# Minibinder design against ribosomal protein uL18

Target, large ribosomal subunit protein uL18: MISKPDKNKTRQRRHARVRGKISGTAERPRLNVYRSNKNIYAQVIDDVEGVTLASASTLDSEVKGNNKTEKAASVGEVVAKRAAEKKIVDVVFDRGGYLYHGRVQALAEAARENGLKF

Starting minibinder, 90 residues: SPEEEAEDEEYADDRLALMAGLFGGNKALRRSMKQLLLSWIRAPSAPSEEEVLAGVRRIAAEFGVTDPQTITAMITHMGQFADLLEEDRQ

Co-folded model of the target and the binder:
Amino acid sequence: MISKPDKNKTRQRRHARVRGKISGTAERPRLNVYRSNKNIYAQVIDDVEGVTLASASTLDSEVKGNNKTEKAASVGEVVAKRAAEKKIVDVVFDRGGYLYHGRVQALAEAARENGLKF
Amino acid sequence: SPEEEAEDEEYADDRLALMAGLFGGNKALRRSMKQLLLSWIRAPSAPSEEEVLAGVRRIAAEFGVTDPQTITAMITHMGQFADLLEEDRQ
Repeated sequence: MISKPDKNKTRQRRHARVRGKISGTAERPRLNVYRSNKNIYAQVIDDVEGVTLASASTLDSEVKGNNKTEKAASVGEVVAKRAAEKKIVDVVFDRGGYLYHGRVQALAEAARENGLKF
Repeated sequence: SPEEEAEDEEYADDRLALMAGLFGGNKALRRSMKQLLLSWIRAPSAPSEEEVLAGVRRIAAEFGVTDPQTITAMITHMGQFADLLEEDRQ
């Protein structure tokens, strides 16, 4: 029987993704986006201190929408408002390797409309 | 196997490092979160969204974590991991 890909290779890919490359600071935190088939997640991260300053996702009860794109926009709005509570305006956008369209675009545009600059 | 168990623990530690600031130096909290991650890694299927929420909220309650932003950040990290596990099995 032909075997599936090696588990060690799969685990190595997972470890590589955990070690992401874009770095945020307290003055200009990183707006990170992770998109899965079911959900979309946004975080505003100070990578120097290792702290998430604001976050939102489609698991959050405040996120609303009739479809995935509307929910992604809601995530962008919510994370931007939470960042504003901490006086965060300037961020470095880290789209996580995703193309700038669809849900990622909807999230980013809503974040900008609600006060984040990137 | 012992090699696979060691890789699972290393992977869990790498995930926990991304959220280390949320533990506030509470080693027992970190250990409980690690055991939750390991239980998901070693399970035959990824946790459901309800299992993610319940697991995080149970641990937060156990350790007196009440700050909504901290709980939301824990859910965000653990939810991302759960989705990653599900997609790796496809």

The site on uL18 spans a β-sheet face, which includes Y34, Y41, Q43, T52 and S55, and a basic helix carrying R11, R14, R17 and V18. The binder starts with its helix 4 across the sheet and its helix 1 beside the basic helix.

All structures and outcomes here are computed, with each effect obtained by comparing predicted interfaces, and none is measured. Each trial makes one swap in the parent sequence, meaning the best design up to that point.

## Helix 4 and the edge of helix 1

Trial 1 makes T76I in helix 4, where the threonine rests against target Y41, Q43 and S55. The swap is predicted to stabilize the complex greatly and enters the parent sequence. The binder shifts, with I76 meeting target Y34, Y41 and Q43, while binder G21 and L22 gain backbone hydrogen bonds to target E49 and G50, respectively. A larger, nonpolar side chain probably suits the tyrosine rings better than a hydroxyl does, though the new pose may contribute too.

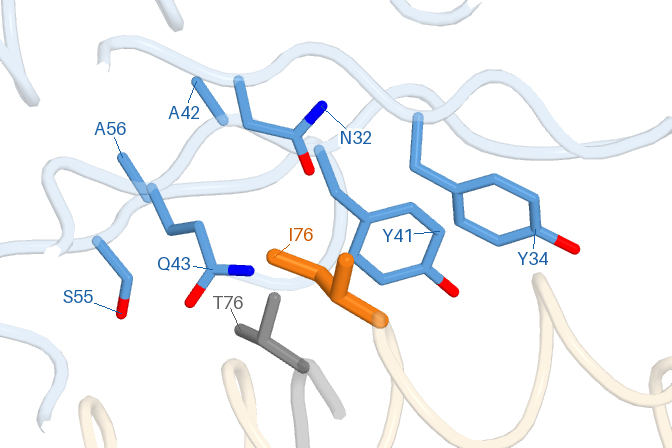
T76I, with the old side chain in gray, the new one in orange and target residues, including Y34, Y41, Q43 and S55, in blue. Only one of the repeated predictions is pictured each time, with dashes for its possible hydrogen bonds; the text goes by what most predictions agree on, which may be fewer bonds.

Near the end of helix 4, D88 forms a salt bridge with target R17, and trial 2 swaps it for glutamine (D88Q). The variant ranks far worse than the parent sequence. Q88 lies against target R14, the salt bridge is gone, and binder L22 loses its backbone bond to target G50. A neutral amide seems a poor substitute for a negative charge among these arginines.

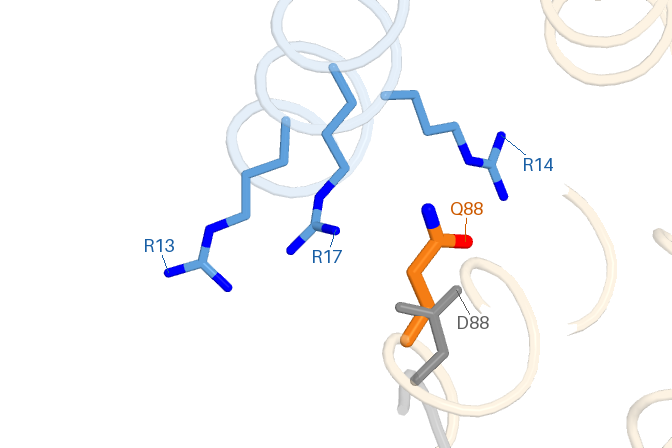
D88Q beside target R13, R14 and R17.

Trial 3, M19F, changes a helix 1 residue that only grazes target G50. Predicted affinity is essentially unchanged, and methionine stays. The phenylalanine makes the same glancing contact, so the position probably lies too far toward the rim for a ring to add useful packing.

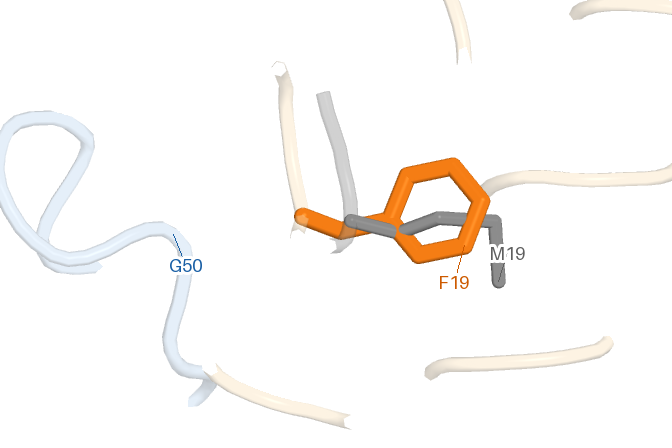
M19F near target G50.

In trial 4, I75L alters a helix 4 side chain that leans on target Y41. This design is predicted to bind much more weakly and is dropped. L75 still touches Y41 and binder Q69 picks up target A54, but the backbone bonds from binder G21 and L22 to target E49 and G50 disappear. Both side chains are nonpolar and equal in size, which suggests that the position of the branch affects how the whole binder sits.

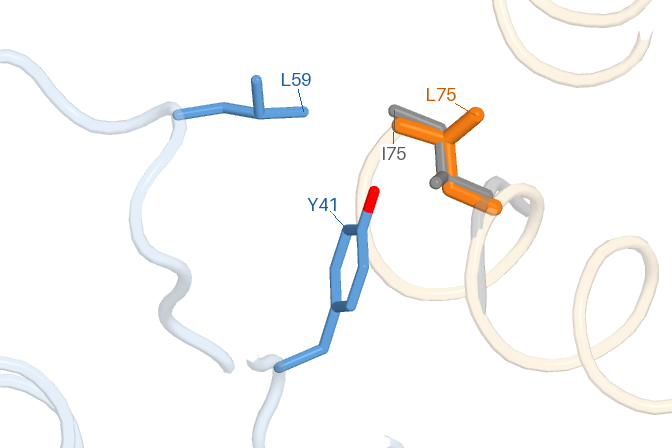
I75L with target Y41 and L59.

## The tyrosine patch and the basic helix

Trial 5 is G79L, at a helix 4 glycine whose backbone hydrogen-bonds to target Y34. The swap is expected to enhance affinity, and the parent sequence now carries T76I/G79L. Leucine trades that bond for packing against target Y34 and Y41, plausibly filling space that glycine leaves open while also favoring the helix. Elsewhere, binder Y11 gains a hydrogen bond to target R17, and binder Q69 reaches target R82. Binder E49 bonds to target Y41 while giving up contacts at target S36 and K38.

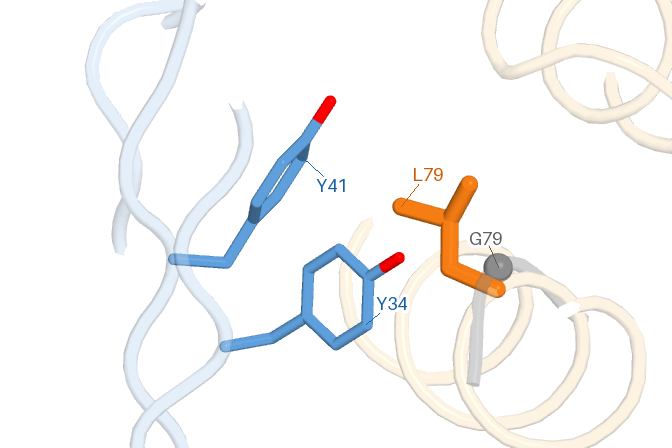
G79L next to target Y34 and Y41.

On helix 1, Y11 lies against target R14 and V18 and hydrogen-bonds to R17. Trial 6 shortens it with Y11S. The two designs rank about level, so tyrosine is retained. Serine hardly reaches target R14, and binder D8 and L84 lose their links to target R14 and R17, while binder D14 gains a hydrogen bond to target H15. Either the ring's contacts are worth little or the new bond offsets them.

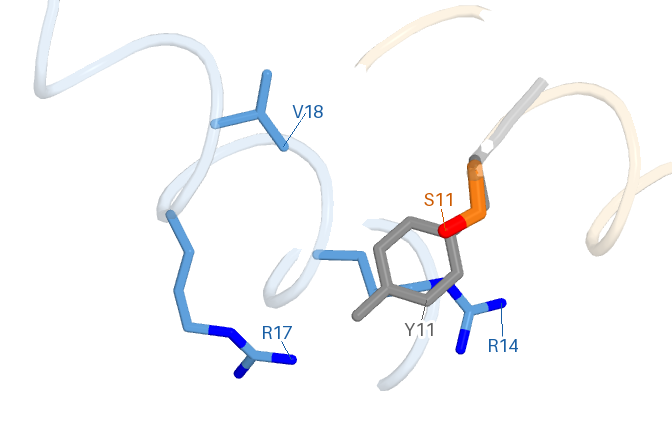
Y11S facing target R14, R17 and V18.

Trial 7, L79A, trims the binder leucine that spans target Y34 and Y41. The result ranks lower and is set aside. Alanine keeps contact with Y34 alone, and binder Y11 loses its bond to target R17. A methyl group is apparently too short to cover both rings.

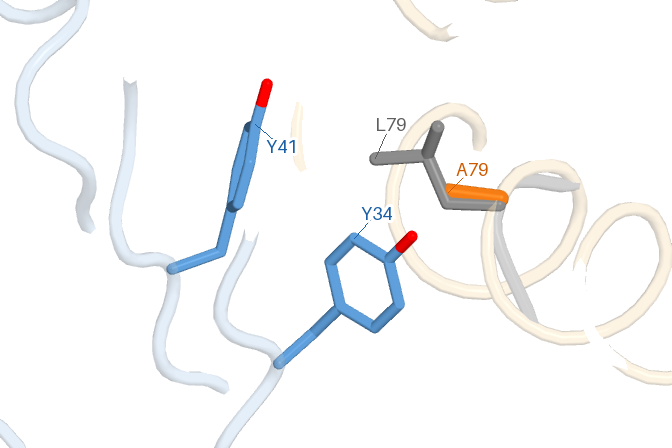
L79A with target Y34 and Y41.

A helical turn further on, binder D83 both touches target Y34 and hydrogen-bonds to it. Trial 8 introduces D83I, which is expected to reduce affinity sharply, so aspartate remains. Isoleucine preserves the packing but cannot make the bond, and the contacts of binder D8 with target R14 and binder Q69 with target R82 also go. This side of Y34 seems to need a polar partner.

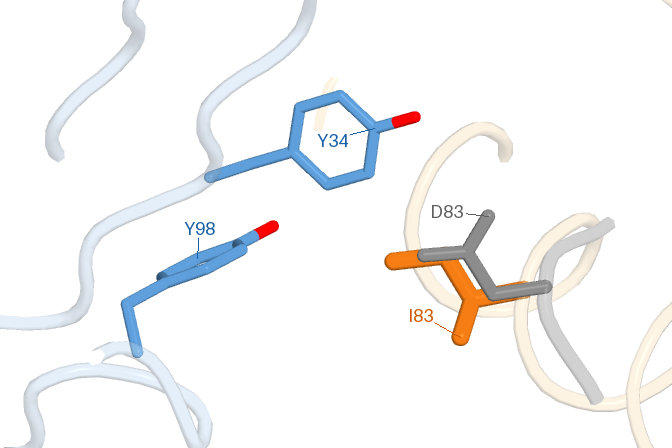
D83I near target Y34 and Y98.

With L79E, trial 9 puts a carboxylate where the binder's leucine meets target Y34 and Y41. It ranks far lower, and the parent sequence stands. The variant has no reliably predicted placement on the target, so its contacts cannot be described. One possible cause is the cost of removing water from a charge pressed against aromatic rings.

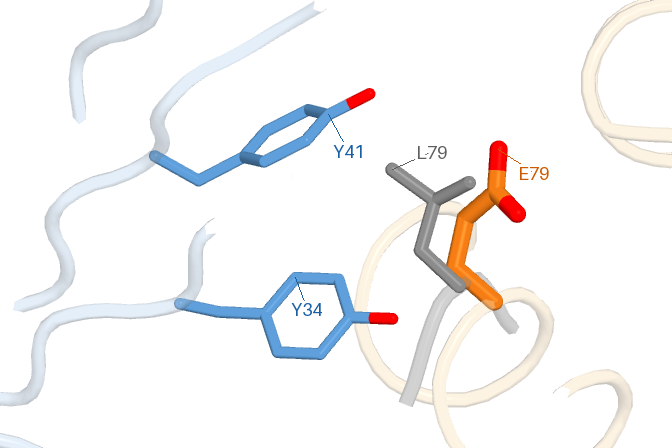
The L79E swap and target Y34 and Y41.

## The basic helix and the strand edge

Trial 10 applies D8S to a helix 1 aspartate that is salt-bridged to target R14. The ranking barely moves, and the swap is not kept. Serine has no lasting contact with the target, and binder Y11 and D14 lose their packing on target V18, along with the bond from Y11 to target R17. This stretch of helix 1 appears to contribute little, perhaps because water competes well for its exposed polar groups.

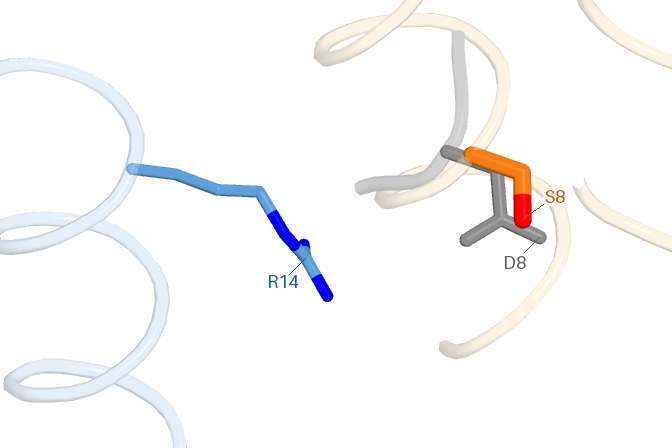
D8S opposite target R14.

In the current parent sequence, D88 pairs with both R14 and R17 of the target, and trial 11 replaces it with tryptophan (D88W). The swap is predicted to destabilize the complex and is discarded. W88 settles against target P5 with neither salt bridge, and binder D8, Y11 and D14 lose contacts along the basic helix. As with glutamine, new packing does not seem to repay the loss of the charge.

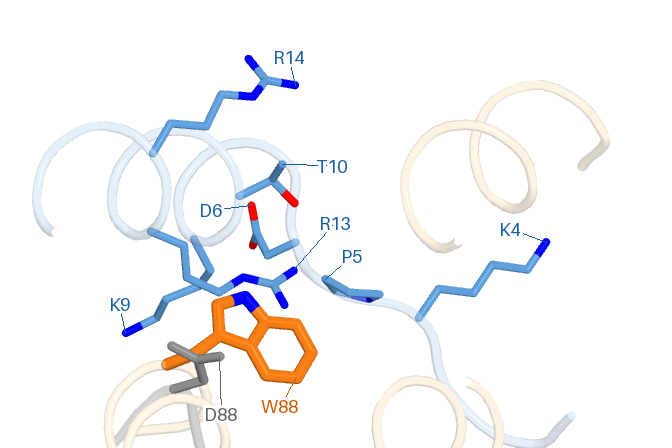
D88W among target residues including K4, P5, R13 and R14.

Trial 12, G21W, adds a large side chain to a helix 1 glycine that bonds backbone to backbone with target E49 and G50. Weaker binding is predicted, so glycine stays. Tryptophan contacts target V51, but those backbone bonds are lost and binder L18 leaves target I22. Binder D8 also loses its salt bridge, while binder D14 gains a bond to target H15. The added bulk likely keeps the two main chains apart.

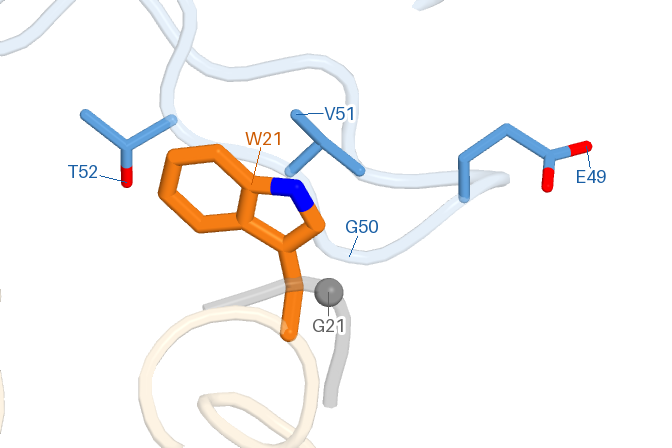
G21W alongside target E49, G50, V51 and T52.

Binder E10, in helix 1, just brushes target R11. Trial 13 keeps its charge but shortens it with E10D. No real change in affinity is expected, and the parent sequence is unaltered. Aspartate makes no consistent target contact, and the salt bridge from binder D8 to target R14 drops out, again at little apparent cost.

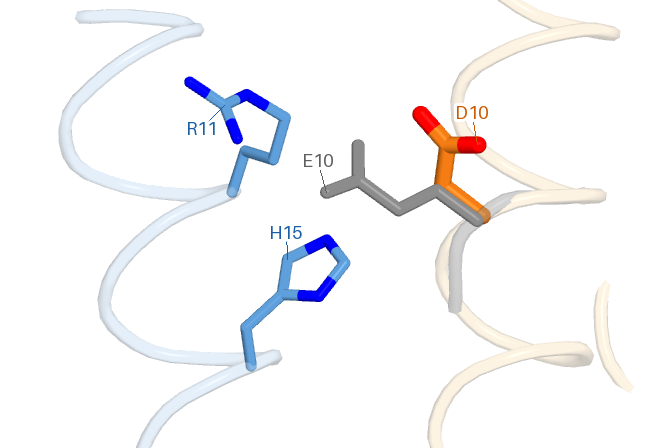
E10D near target R11 and H15.

Trial 14, E10R, reverses the charge of that same glutamate at the fringe of target R11. It ranks about the same as the parent sequence and is not carried forward. The arginine finds no steady partner, binder R15 comes near the like-charged target K21, and helix 1 sheds contacts with target R14 and V18. Tolerance of either charge suggests that position 10 mostly faces solvent.

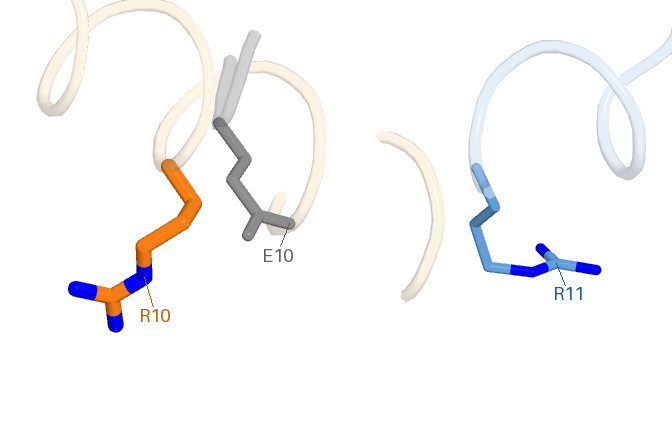
E10R near target R11.

## The sheet face under helix 4

Trial 15 makes L79Y, placing an aromatic ring where leucine contacts target Y34 and Y41. A large reduction in affinity is expected, and leucine is kept. Y79 touches both tyrosines and even adds a hydrogen bond to Y41. Binder D8, Y11 and D14 lose contacts, but the same losses accompany the neutral D8S, so the contacts do not explain this result. The rigid ring may simply fit the space poorly.

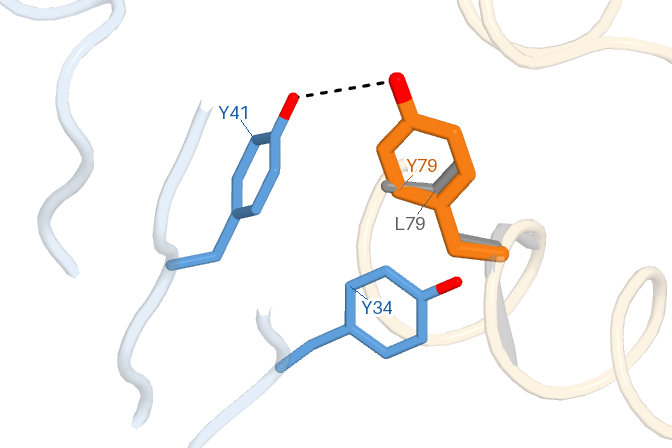
L79Y against target Y34 and Y41.

Binder A73 sits on target T52, and trial 16 enlarges it with A73I. The complex is predicted to be strongly destabilized, so alanine remains. I73 still meets T52, but in helix 1, Y11 loses its bond to target R17, L18 leaves target I22 and G21 loses its backbone bond to target E49. The larger side chain may act as a wedge that loosens the neighboring helix from the target.

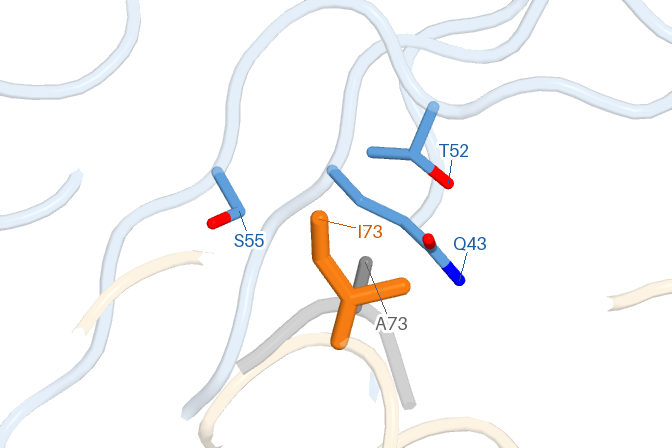
A73I with target Q43, T52 and S55.

Trial 17, L79V, exchanges the leucine on target Y34 and Y41 for a shorter, β-branched residue. This variant ranks far worse and is not adopted. Valine reaches only Y34, while binder Y11 comes off target V18 and binder L84 loses its backbone bond to target R17. Alanine also misses Y41 yet costs less, so valine's branching and lower helix propensity may add to the penalty.

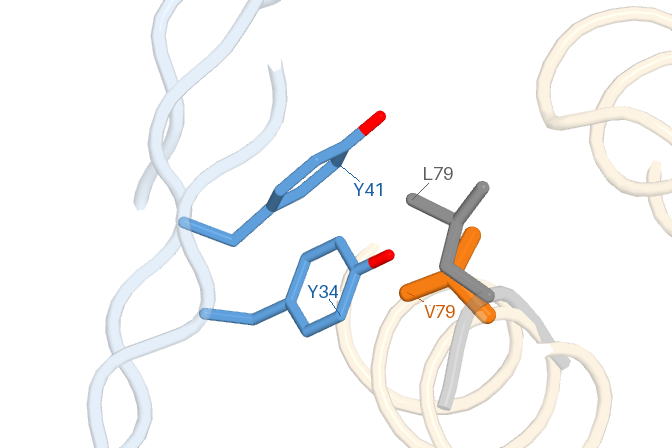
L79V beside target Y34 and Y41.

## The interface as a whole

The best design is T76I/G79L, which ranks far higher than the starting sequence and has a confidently predicted interface.

Final sequence: SPEEEAEDEEYADDRLALMAGLFGGNKALRRSMKQLLLSWIRAPSAPSEEEVLAGVRRIAAEFGVTDPQTITAMIIHMLQFADLLEEDRQ

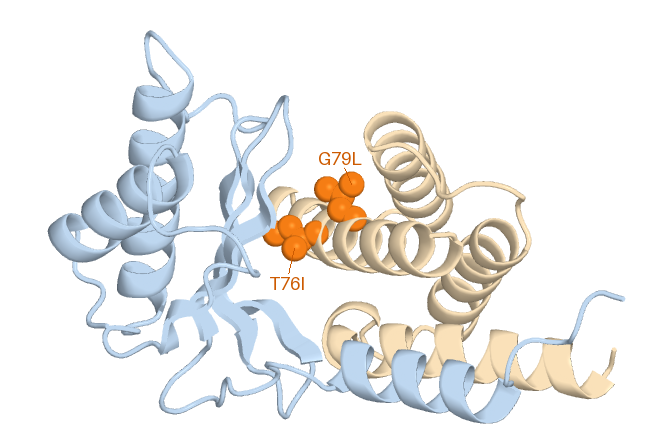
The final complex, with the target in pale blue, the binder in pale orange and the side chains changed by T76I/G79L as orange spheres.

The predictions favor a binder whose helix 4 covers target Y34 and Y41 with nonpolar side chains of a particular shape. Isoleucine is preferred to threonine at binder position 76 and to leucine at 75. At 79, leucine outranks glycine, alanine, valine, glutamate and tyrosine, which points to a medium-sized aliphatic group able to reach both rings.

Beyond that patch, the predictions favor aspartate at binder position 83 to hydrogen-bond with target Y34, and aspartate at 88 to pair with target R14 and R17. They also favor small residues where the chains approach closely: alanine at 73 against target T52, and glycine at 21 for backbone bonds to target E49 and G50.

The swaps tried at binder positions 8, 10, 11 and 19 make little predicted difference, even when they remove a salt bridge or aromatic packing. The changes to avoid, on these predictions, are added bulk at 21 or 73, a reshaped side chain at 75 or 79, a negative charge at 79, and loss of the carboxylate at 83 or 88.